Researcher: The target is the polyhydroxyalkanoic acid system protein from Hyphomicrobiales: MAKPVTITVSHELGREQALQRVRDRFDQVEKALGMGVRLDKQWNGDQLNFSAGAFGQTVTGTVDVSETDMTIVLMLPTLLAGMAGKLSETLGKQSRLLLSKE

The starting antibody Fv, numbered sequentially along each chain, is: VH: QVQLQQSGPELEKPGASVKISCKASGYTFTDYGMNWVKQSHGKSLEWIGLIAPDTGSTSYNQKFRGKATLTVDKSSSTAYMDLLSLTSEDSAVYFCARFNYAQGFMDYWGSGTPVTVSS VL: DIELTQSPAIMSASPGEKVTMTCSASSSVYYKHWYQQKSGTSPKRWIYDTSNLASGVPGRFSGSGSGNSYSLTISSVEAEDDATYYCQQIRFSVFTFGSGTKVEIK

Predicted starting complex, target first:
């Protein structure tokens, strides 16, 4: 029982640079989210699969990168469904910081 | 109605351990989280940790890792906190507080369990 | 690294006065809450998610704020408001309480 939450963030890096940015810096996004337990992170080709703890529940997700966008899909446990809006907002902000041209 | 009944006051010596209980009633125990909070001598509140009764999964304040252990017994709708290796700094009132996942809020609190660690 | 600054630590007020206390976080948070605690009792749910009054909270209380700063206001204090008020912020698995604002009604 899980609710999908999709966050799409545009970028100007191109696929290869954006993908490298995710490989290098995704731990910073996880840290900024303040997750209590880092459960697992695994690359399946160019897709990142991860799981993390929130409020004693397990949240899983995937990250995909294209030439113009990064897409994060989270699977929220039913008990956390009420957090979807706040979570989308926070994760989107951190992802924009990750992908900024600097 | 929602009630969180905590075990009574504890008087312990340094180095001892104590187990505090919090029995929940008036709601479905596994639909809500359970937090534990420390209050030293009527002062600031410190979050100790949260346990999800449905899975037994825990999240701790780093300060309390190794000091506190949270467990539940689903059959009795009871949450427990073990405090290890007591010192005088552990003297405080300890509260359990139900976590409403939808509101992100500690909406009902137990009456508190005083723990006194004698010199 | 989230720091939560609550001020003032203590305030005195006469019945009918307006009082405001504040809480500032060092970074963005998911939830901003307030609890009331009277001497010798447990904390009580008071204001949740910035501005929602919990059941039974008098209408003279309000909460407001945006970003990293939020406040609790009592429009016209009454004797029963003599208590300590704690702010709280929550970010996923990290719960932080403010140090409290003790309101003394004279």
């Amino acid at each position: 029982m899980a609710k999908p939450v999709t966050i799409t963030v545009s970028h100007e890096l191109g696929r290869e640079q954006a993908l490298q940015r995710v490989r290098d810096r995704f731990d910073q996004v996880e840290k900024a989210l303040g997750m209590g337990v880092r459960l697992d992170k695994q690359w399946n080709g160019d897709q990142l699969n991860f799981s993390a703890g929130a409020f004693g529940q397990t949240v899983t997700g995937t990250v995909d990168v294209s030439e113009t966008d990064m897409t994060i899909v989270l699977m929220l446990p039913t008990l956390l469904a009420g957090m979807a809006g706040k979570l989308s907002e926070t994760l989107g902000k951190q992802s924009r910081l990750l992908l900024s041209k600097e | 109605q929602v009630q969180l009944q905590q075990s009574g006051p504890e008087l312990e010596k340094p180095g001892a351990s104590v187990k505090i209980s919090c029995k929940a009633s008036g709601y479905t125990f596994t639909d809500y989280g359970m937090n534990w909070v420390k209050q030293s001598h009527g002062k600031s509140l410190e979050w100790i940790g949260l346990i999800a009764p449905d899975t037994g999964s825990t999240s701790y304040n780093q300060k309390f890792r190794g000091k506190a252990t949270l467990t539940v017994d689903k059959s009795s709708s009871t949450a427990y906190m073990d405090l290890l290796s007591l010192t005088s700094e552990d003297s405080a009132v300890y509260f359990c507080a139900r976590f409403n996942y939808a509101q992100g809020f500690m909406d009902y609190w137990g009456s508190g369990t005083p723990v006194t660690v004698s010199s | 690294d989230i720091e939560l600054t609550q001020s003032p630590a203590i305030m005195s007020a006469s019945p009918g006065e307006k009082v405001t206390m504040t809480c500032s976080a060092s970074s963005s948070v998911y939830y901003k809450h307030w609890y009331q605690q009277k001497s010798g009792t447990s904390p009580k749910r008071w204001i949740y998610d910035t501005s929602n009054l919990a059941s039974g909270v008098p209408g003279r209380f309000s909460g407001s704020g945006s970003g990293n700063s939020y406040s609790l206001t009592i429009s016209s204090v009454e004797a029963e408001d003599d208590a300590t008020y704690y702010c709280q912020q929550i970010r996923f698995s990290v719960f932080t309480f403010g140090s409290g604002t003790k309101v003394e009604i004279k």

Modeller: All structures and outcomes here are computed predictions, with no experimental check behind them.

Researcher: What does light I90M+F92Y do to the starting design?

Modeller: Predicted affinity falls sharply. Light Ile90 originally rests against target Phe55, while light Phe92 sits among target Leu33, Met35, Ala54, Met83 and Leu87. The new design has no reliable pose. A hydroxyl may be unwelcome in that greasy patch, or methionine may fit less snugly than isoleucine, but the swaps cannot be judged separately. The start remains the current lead.

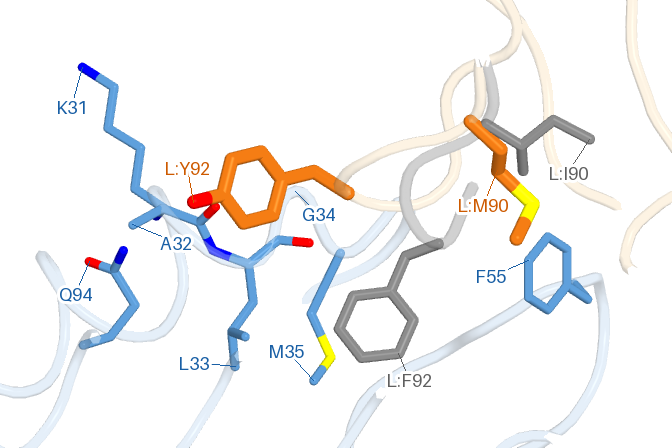
Light I90M+F92Y is overlaid on the earlier pose near target Leu33, Met35 and Phe55, with old side chains gray, new ones orange and target residues blue. Dashes in these pictures mark polar contacts in a single prediction; the text goes by what most predictions agree on, which may be fewer bonds.

Researcher: How about heavy Y101N + light S28D?

Modeller: That design is much less likely to bind, by the model. Heavy Tyr101, in CDR-H3, lies against target Phe55, Leu79 and Leu80, whereas light Ser28 has no consistent partner. The variant cannot be placed with confidence. Trading a broad ring for a small polar amide is the likelier cause, though the added charge could contribute.

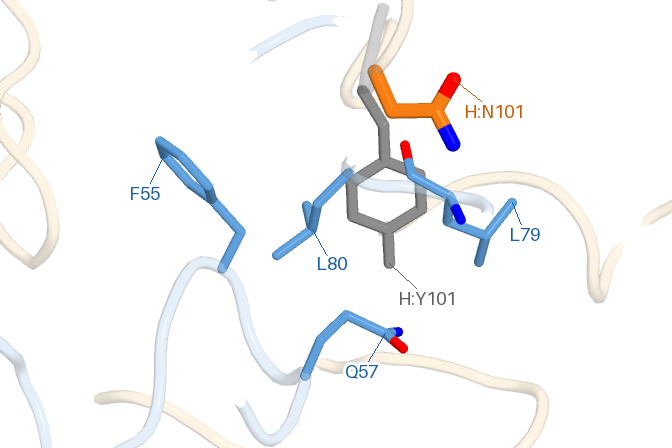
Heavy Y101N is overlaid on the earlier pose beside target Phe55, Gln57, Leu79 and Leu80.

Researcher: And heavy D31Y, in CDR-H1?

Modeller: It is predicted to be harmless, with no real gain, so the current lead stays. Heavy Asp31 only grazes target Leu79, and the larger tyrosine does no more.

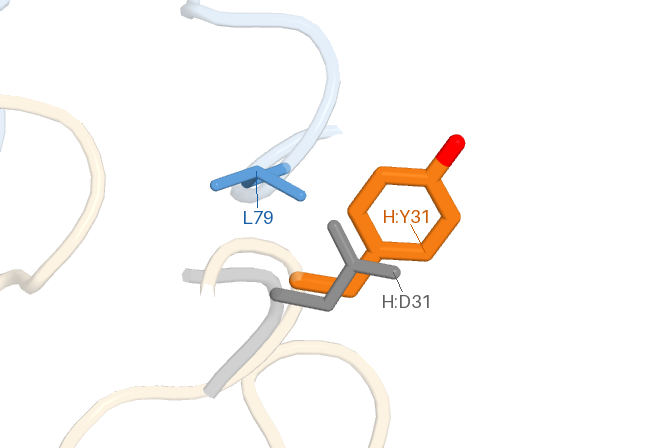
Heavy D31Y is shown with target Leu79.

Researcher: What about heavy D31N at the same spot?

Modeller: Predicted affinity is essentially unchanged, and aspartate is kept. Asparagine removes the charge and makes the same glancing contact with target Leu79. Acid, amide and aromatic ring all fare alike, suggesting that this position is too peripheral to matter much.

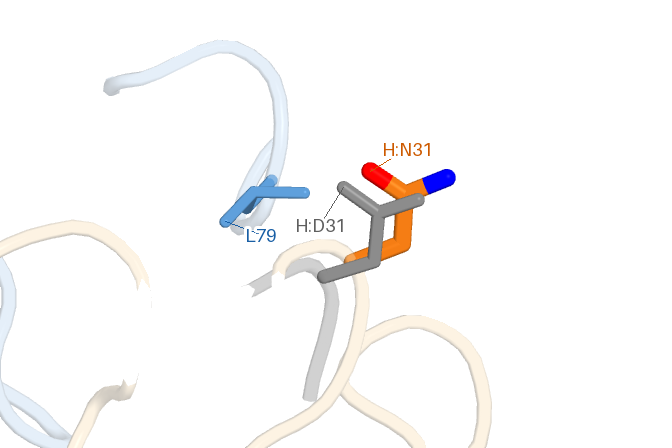
Heavy D31N is shown beside target Leu79.

Researcher: How does light Y31A+F92I fare?

Modeller: It underperforms the current lead in silico and is dropped. Light Tyr31, in CDR-L1, leans on target Met83 and Lys86, which alanine no longer holds. Light Ile92 keeps target Met35 and Ala54 and adds Phe55, but gives up Leu33, Met83 and Leu87. Light Tyr30 also shifts from target Leu87 and Thr90 to Met83. Thinner coverage of the target helix may explain the decline, with either swap potentially responsible.

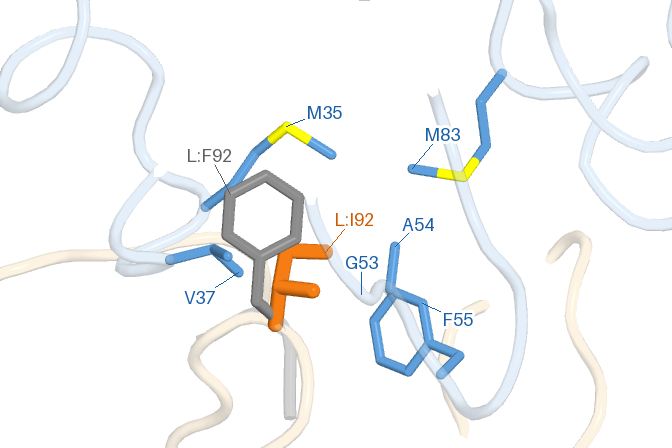
Light F92I is shown near target Met35, Ala54, Phe55 and Met83, with the old binder overlaid on the new pose.

Researcher: What happens with heavy F99R?

Modeller: The swap is predicted to be very harmful and is not kept. Heavy Phe99, in CDR-H3, meets target Phe55, as do heavy Leu50 and Tyr101 and light Ile90 and Phe95. With arginine, no dependable pose emerges. It probably puts a charge into the hydrophobic pocket around that target ring, where shedding water would be costly.

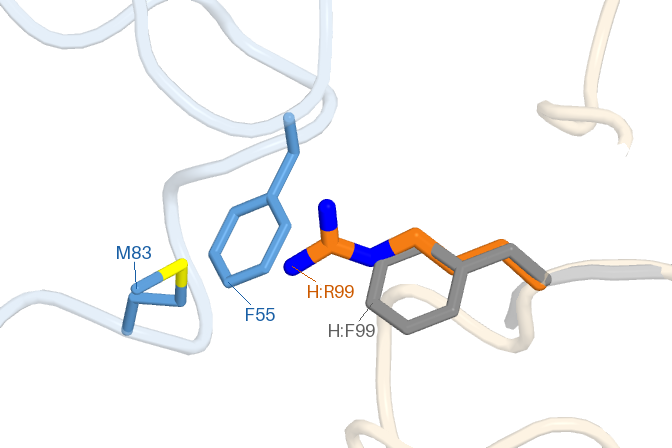
Heavy F99R is overlaid on the earlier pose next to target Phe55 and Met83.

Researcher: And heavy D54M?

Modeller: This is expected to be a far weaker binder, so the current lead stands. Heavy Asp54, in CDR-H2, hydrogen-bonds to target Gln57. Methionine is a poor substitute for that polar group, which may account for the loss, although the variant's placement is too uncertain to show its contacts.

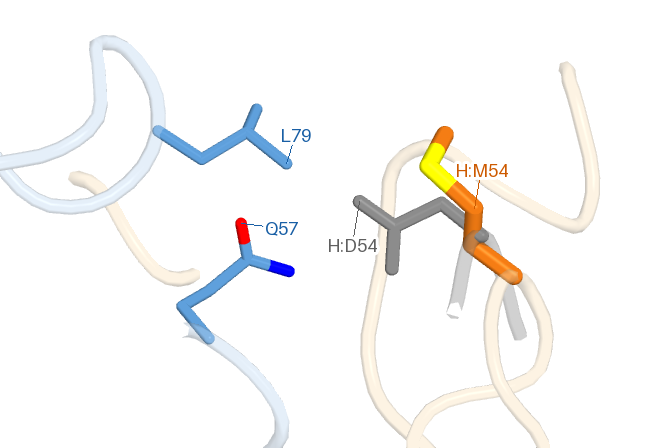
Heavy D54M is shown with target Gln57 and Leu79.

Researcher: What comes of light Y30F+F92P?

Modeller: Predicted affinity rises, and this design becomes the current lead. Light Phe30 keeps the tyrosine's contacts with target Lys86, Leu87 and Thr90, including the backbone hydrogen bond to Lys86, and adds Phe55. Light Pro92 gives up target Met83 and Leu87, keeps Leu33, Met35 and Ala54, and gains Gly34 and Phe55. Its backbone also hydrogen-bonds to that of target Phe55. Meanwhile, heavy Ala52 and Ser57 loosen from target Gly56. Proline may hold CDR-L3 in a suitable shape, but the gain belongs to the pair.

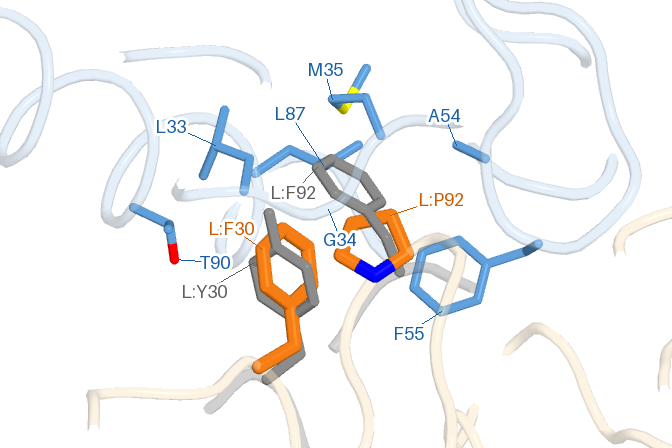
Light Y30F+F92P is shown among target Leu33, Gly34, Met35, Phe55, Leu87 and Thr90.

Researcher: From there, what does light P92I do?

Modeller: It performs about equally in silico, so proline stays. Isoleucine loses target Leu33, Gly34, Met35 and the backbone bond, while keeping Ala54 and Phe55 and reaching Val37 and Leu87. Heavy Ala52 and Ser57 regain target Gly56, and light Phe30 loses target Thr90. These changes seem to cancel, so proline's rigidity is apparently not essential.

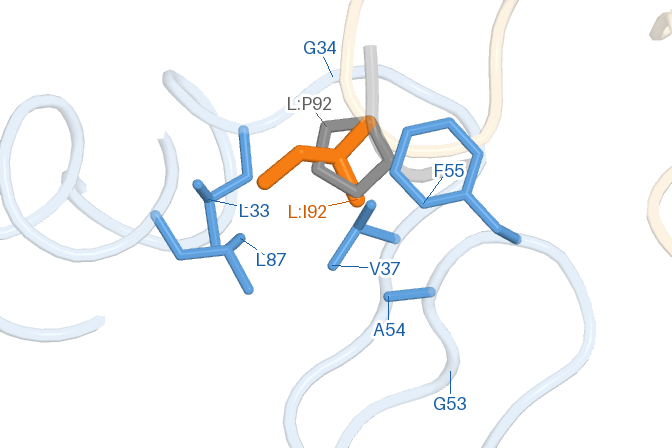
Light P92I is shown with target Leu33, Val37, Ala54, Phe55 and Leu87.

Researcher: How about heavy S59L + light F30N?

Modeller: By the model, this design is far less likely to bind, and it is set aside. Heavy Ser59 only brushes target Gly56, while light Phe30 spans target Phe55, Lys86, Leu87 and Thr90. There is no trustworthy pose afterward. Asparagine plausibly suits that largely nonpolar surface poorly, but crowding from the new leucine cannot be excluded.

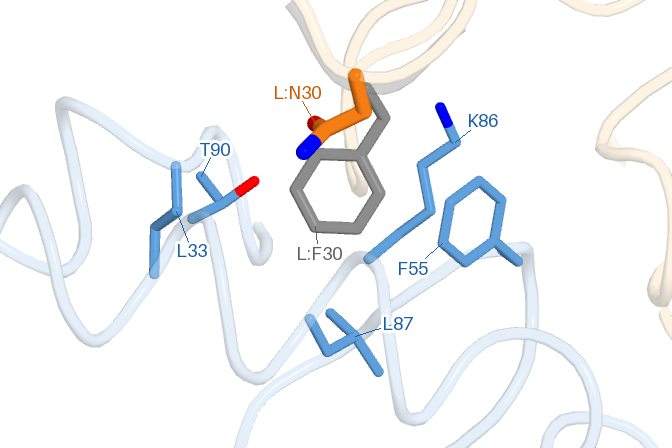
Light F30N is overlaid on the earlier pose near target Phe55, Lys86, Leu87 and Thr90.

Researcher: And light F30L on its own?

Modeller: It is predicted to be helpful and joins the current lead. Leucine touches target Phe55, Lys86, Leu87 and Thr90 just as phenylalanine does, though the backbone hydrogen bond to Lys86 disappears. Elsewhere, light Ser93 gains a hydrogen bond to the backbone of target Gly53, and light Pro92 loses target Gly34. The contacts do not clearly explain the gain; perhaps a smaller hydrophobic side chain lets the neighboring loop settle.

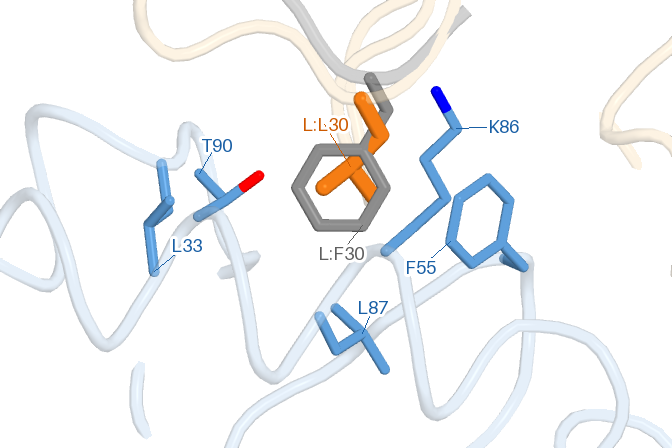
Light F30L is shown with target Leu33, Phe55, Lys86, Leu87 and Thr90.

Researcher: What is the result of heavy F99L + light V29L?

Modeller: Predicted affinity falls, and neither swap is kept. Heavy Leu99 still touches target Phe55, but light Pro92 no longer rests against it. Light Val29 skims target Thr90, whereas leucine there has no stable contact. An aromatic ring at heavy 99 may seat target Phe55 better, or the extra bulk at light 29 may disturb CDR-L1.

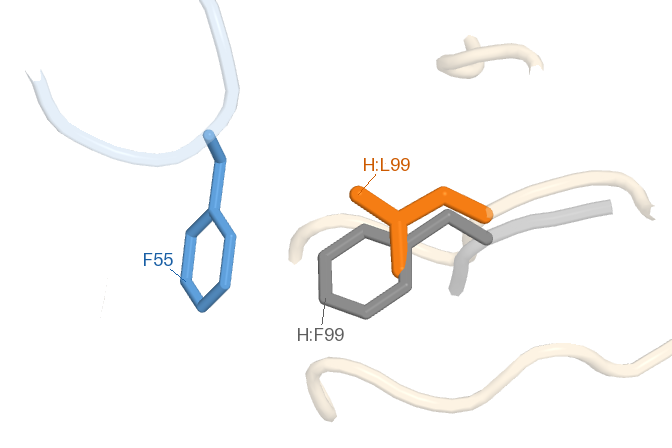
Heavy F99L is shown beside target Phe55.

Researcher: What about heavy Y101M?

Modeller: The design is expected to be a weaker binder, so tyrosine stays. Methionine retains target Leu79 but loses Phe55 and Leu80. Hydrophobic character alone seems insufficient here: the broad ring bridges parts of the target that a slender, flexible chain does not.

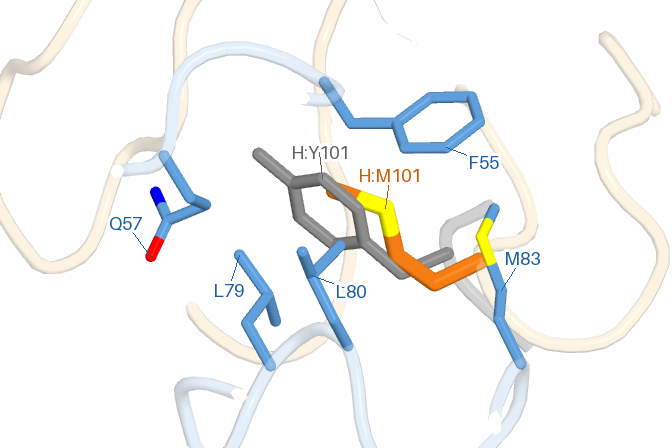
Heavy Y101M is shown with target Phe55, Gln57, Leu79, Leu80 and Met83.

Researcher: How does heavy F99N + light D49E compare?

Modeller: It underperforms badly in silico, leaving the current lead in place. Beforehand, heavy Phe99 contacts target Phe55, and light Asp49, in CDR-L2, forms a salt bridge with target Lys86. Afterward, the pose is unresolved. As with arginine, a polar group at heavy 99 probably spoils the pocket, though the longer glutamate could also misalign the salt bridge despite keeping its charge.

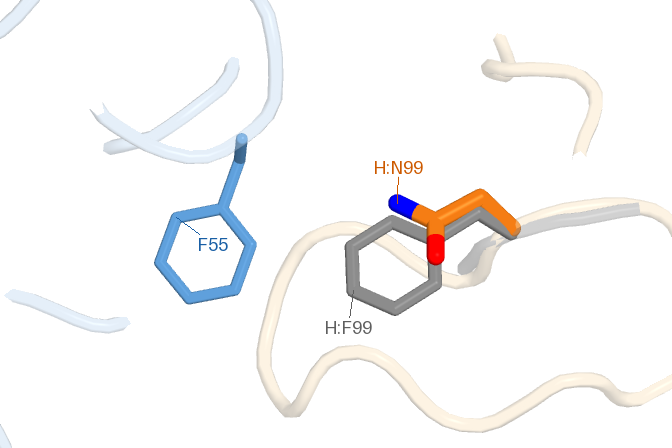
Heavy F99N is overlaid on the earlier pose beside target Phe55.

Researcher: And light D49G+R91S?

Modeller: Predicted affinity falls steeply, and the pair is discarded. Glycine removes the salt bridge to target Lys86. In the current lead, light Arg91 hydrogen-bonds to the backbone of target Lys31 and lies against Gly34; serine makes only faint contact with target Leu33, Gly34 and Phe55. Light Ser93 also trades its bond to the backbone of target Gly53 for one to Met35. Losing these polar anchors is a likely cause, but their shares are unknown.

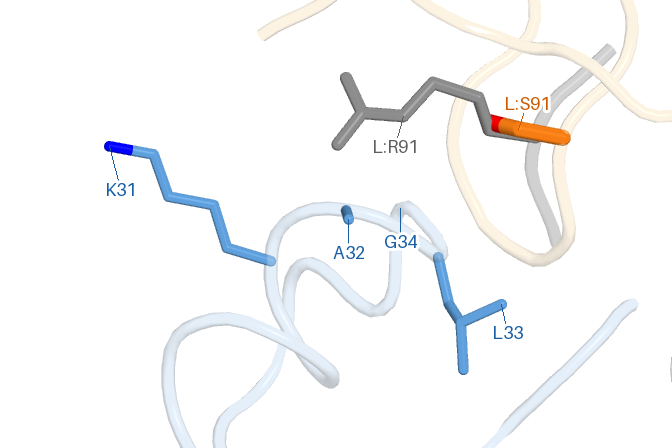
Light R91S is shown near target Lys31, Ala32, Leu33 and Gly34.

Researcher: What does heavy S57Q + light S93Q give?

Modeller: It outperforms the current lead in silico and replaces it. Heavy Ser57 hardly reaches target Gly56, but glutamine lies along target Gly56 and Gln57 and hydrogen-bonds to Thr58. Light Gln93 keeps the serine's bonds to the backbone of target Gly34 and Gly53, loses the one to Gly36, and adds packing against Met35 and Gly53. Heavy Thr55 also gains a hydrogen bond to the backbone of target Gly56. Longer polar side chains appear to reach more of the target's strands, though neither swap is tested alone.

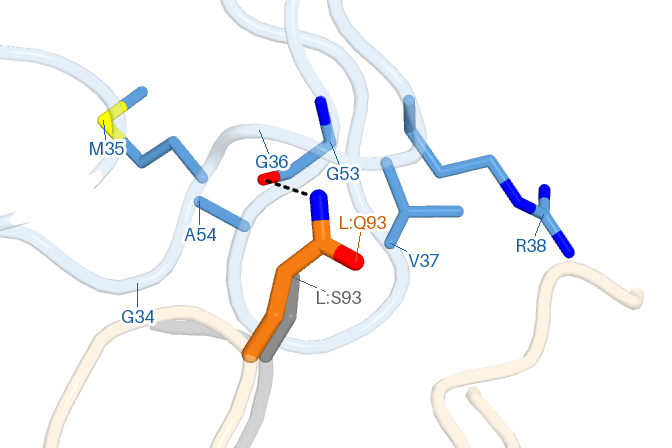
Light S93Q is shown with target Gly34, Met35, Gly36 and Gly53.

Researcher: Which design is best overall?

Modeller: That last one, which is expected to be a much stronger binder than the start and has a confidently modelled interface. It carries heavy S57Q and light Y30L+F92P+S93Q: VH: QVQLQQSGPELEKPGASVKISCKASGYTFTDYGMNWVKQSHGKSLEWIGLIAPDTGQTSYNQKFRGKATLTVDKSSSTAYMDLLSLTSEDSAVYFCARFNYAQGFMDYWGSGTPVTVSS VL: DIELTQSPAIMSASPGEKVTMTCSASSSVLYKHWYQQKSGTSPKRWIYDTSNLASGVPGRFSGSGSGNSYSLTISSVEAEDDATYYCQQIRPQVFTFGSGTKVEIK

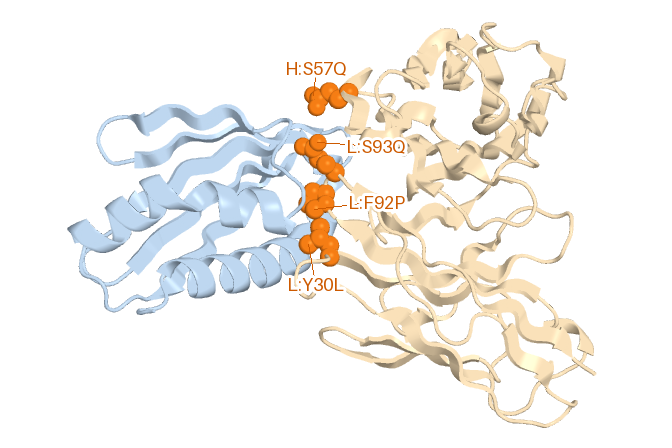
The whole final complex is shown with the target pale blue, the binder pale orange and side chains that differ from the start as orange spheres.

Researcher: So what does this target want from a binder?

Modeller: The predictions favor a hydrophobic pocket around target Phe55, built from heavy Leu50, Phe99 and Tyr101 and light Leu30, Ile90, Pro92 and Phe95. Aromatic rings fare best at heavy 99 and 101. Light 30 prefers leucine to phenylalanine, and light 92 accepts proline or isoleucine.

Around that pocket, they favor keeping heavy Asp54 for target Gln57, light Asp49 for target Lys86, and light Tyr31 against target Met83 and Lys86. Glutamines at heavy 57 and light 93 extend the rim. Of these rim positions, only heavy 54 is tested alone. Light Arg91 is prudent to retain, although it has no steady contact in the final model, while heavy 31 offers little to gain.

The predictions argue against placing charged or small polar side chains in the pocket, shrinking the heavy chain's rings there, or removing the acidic anchors at its edge.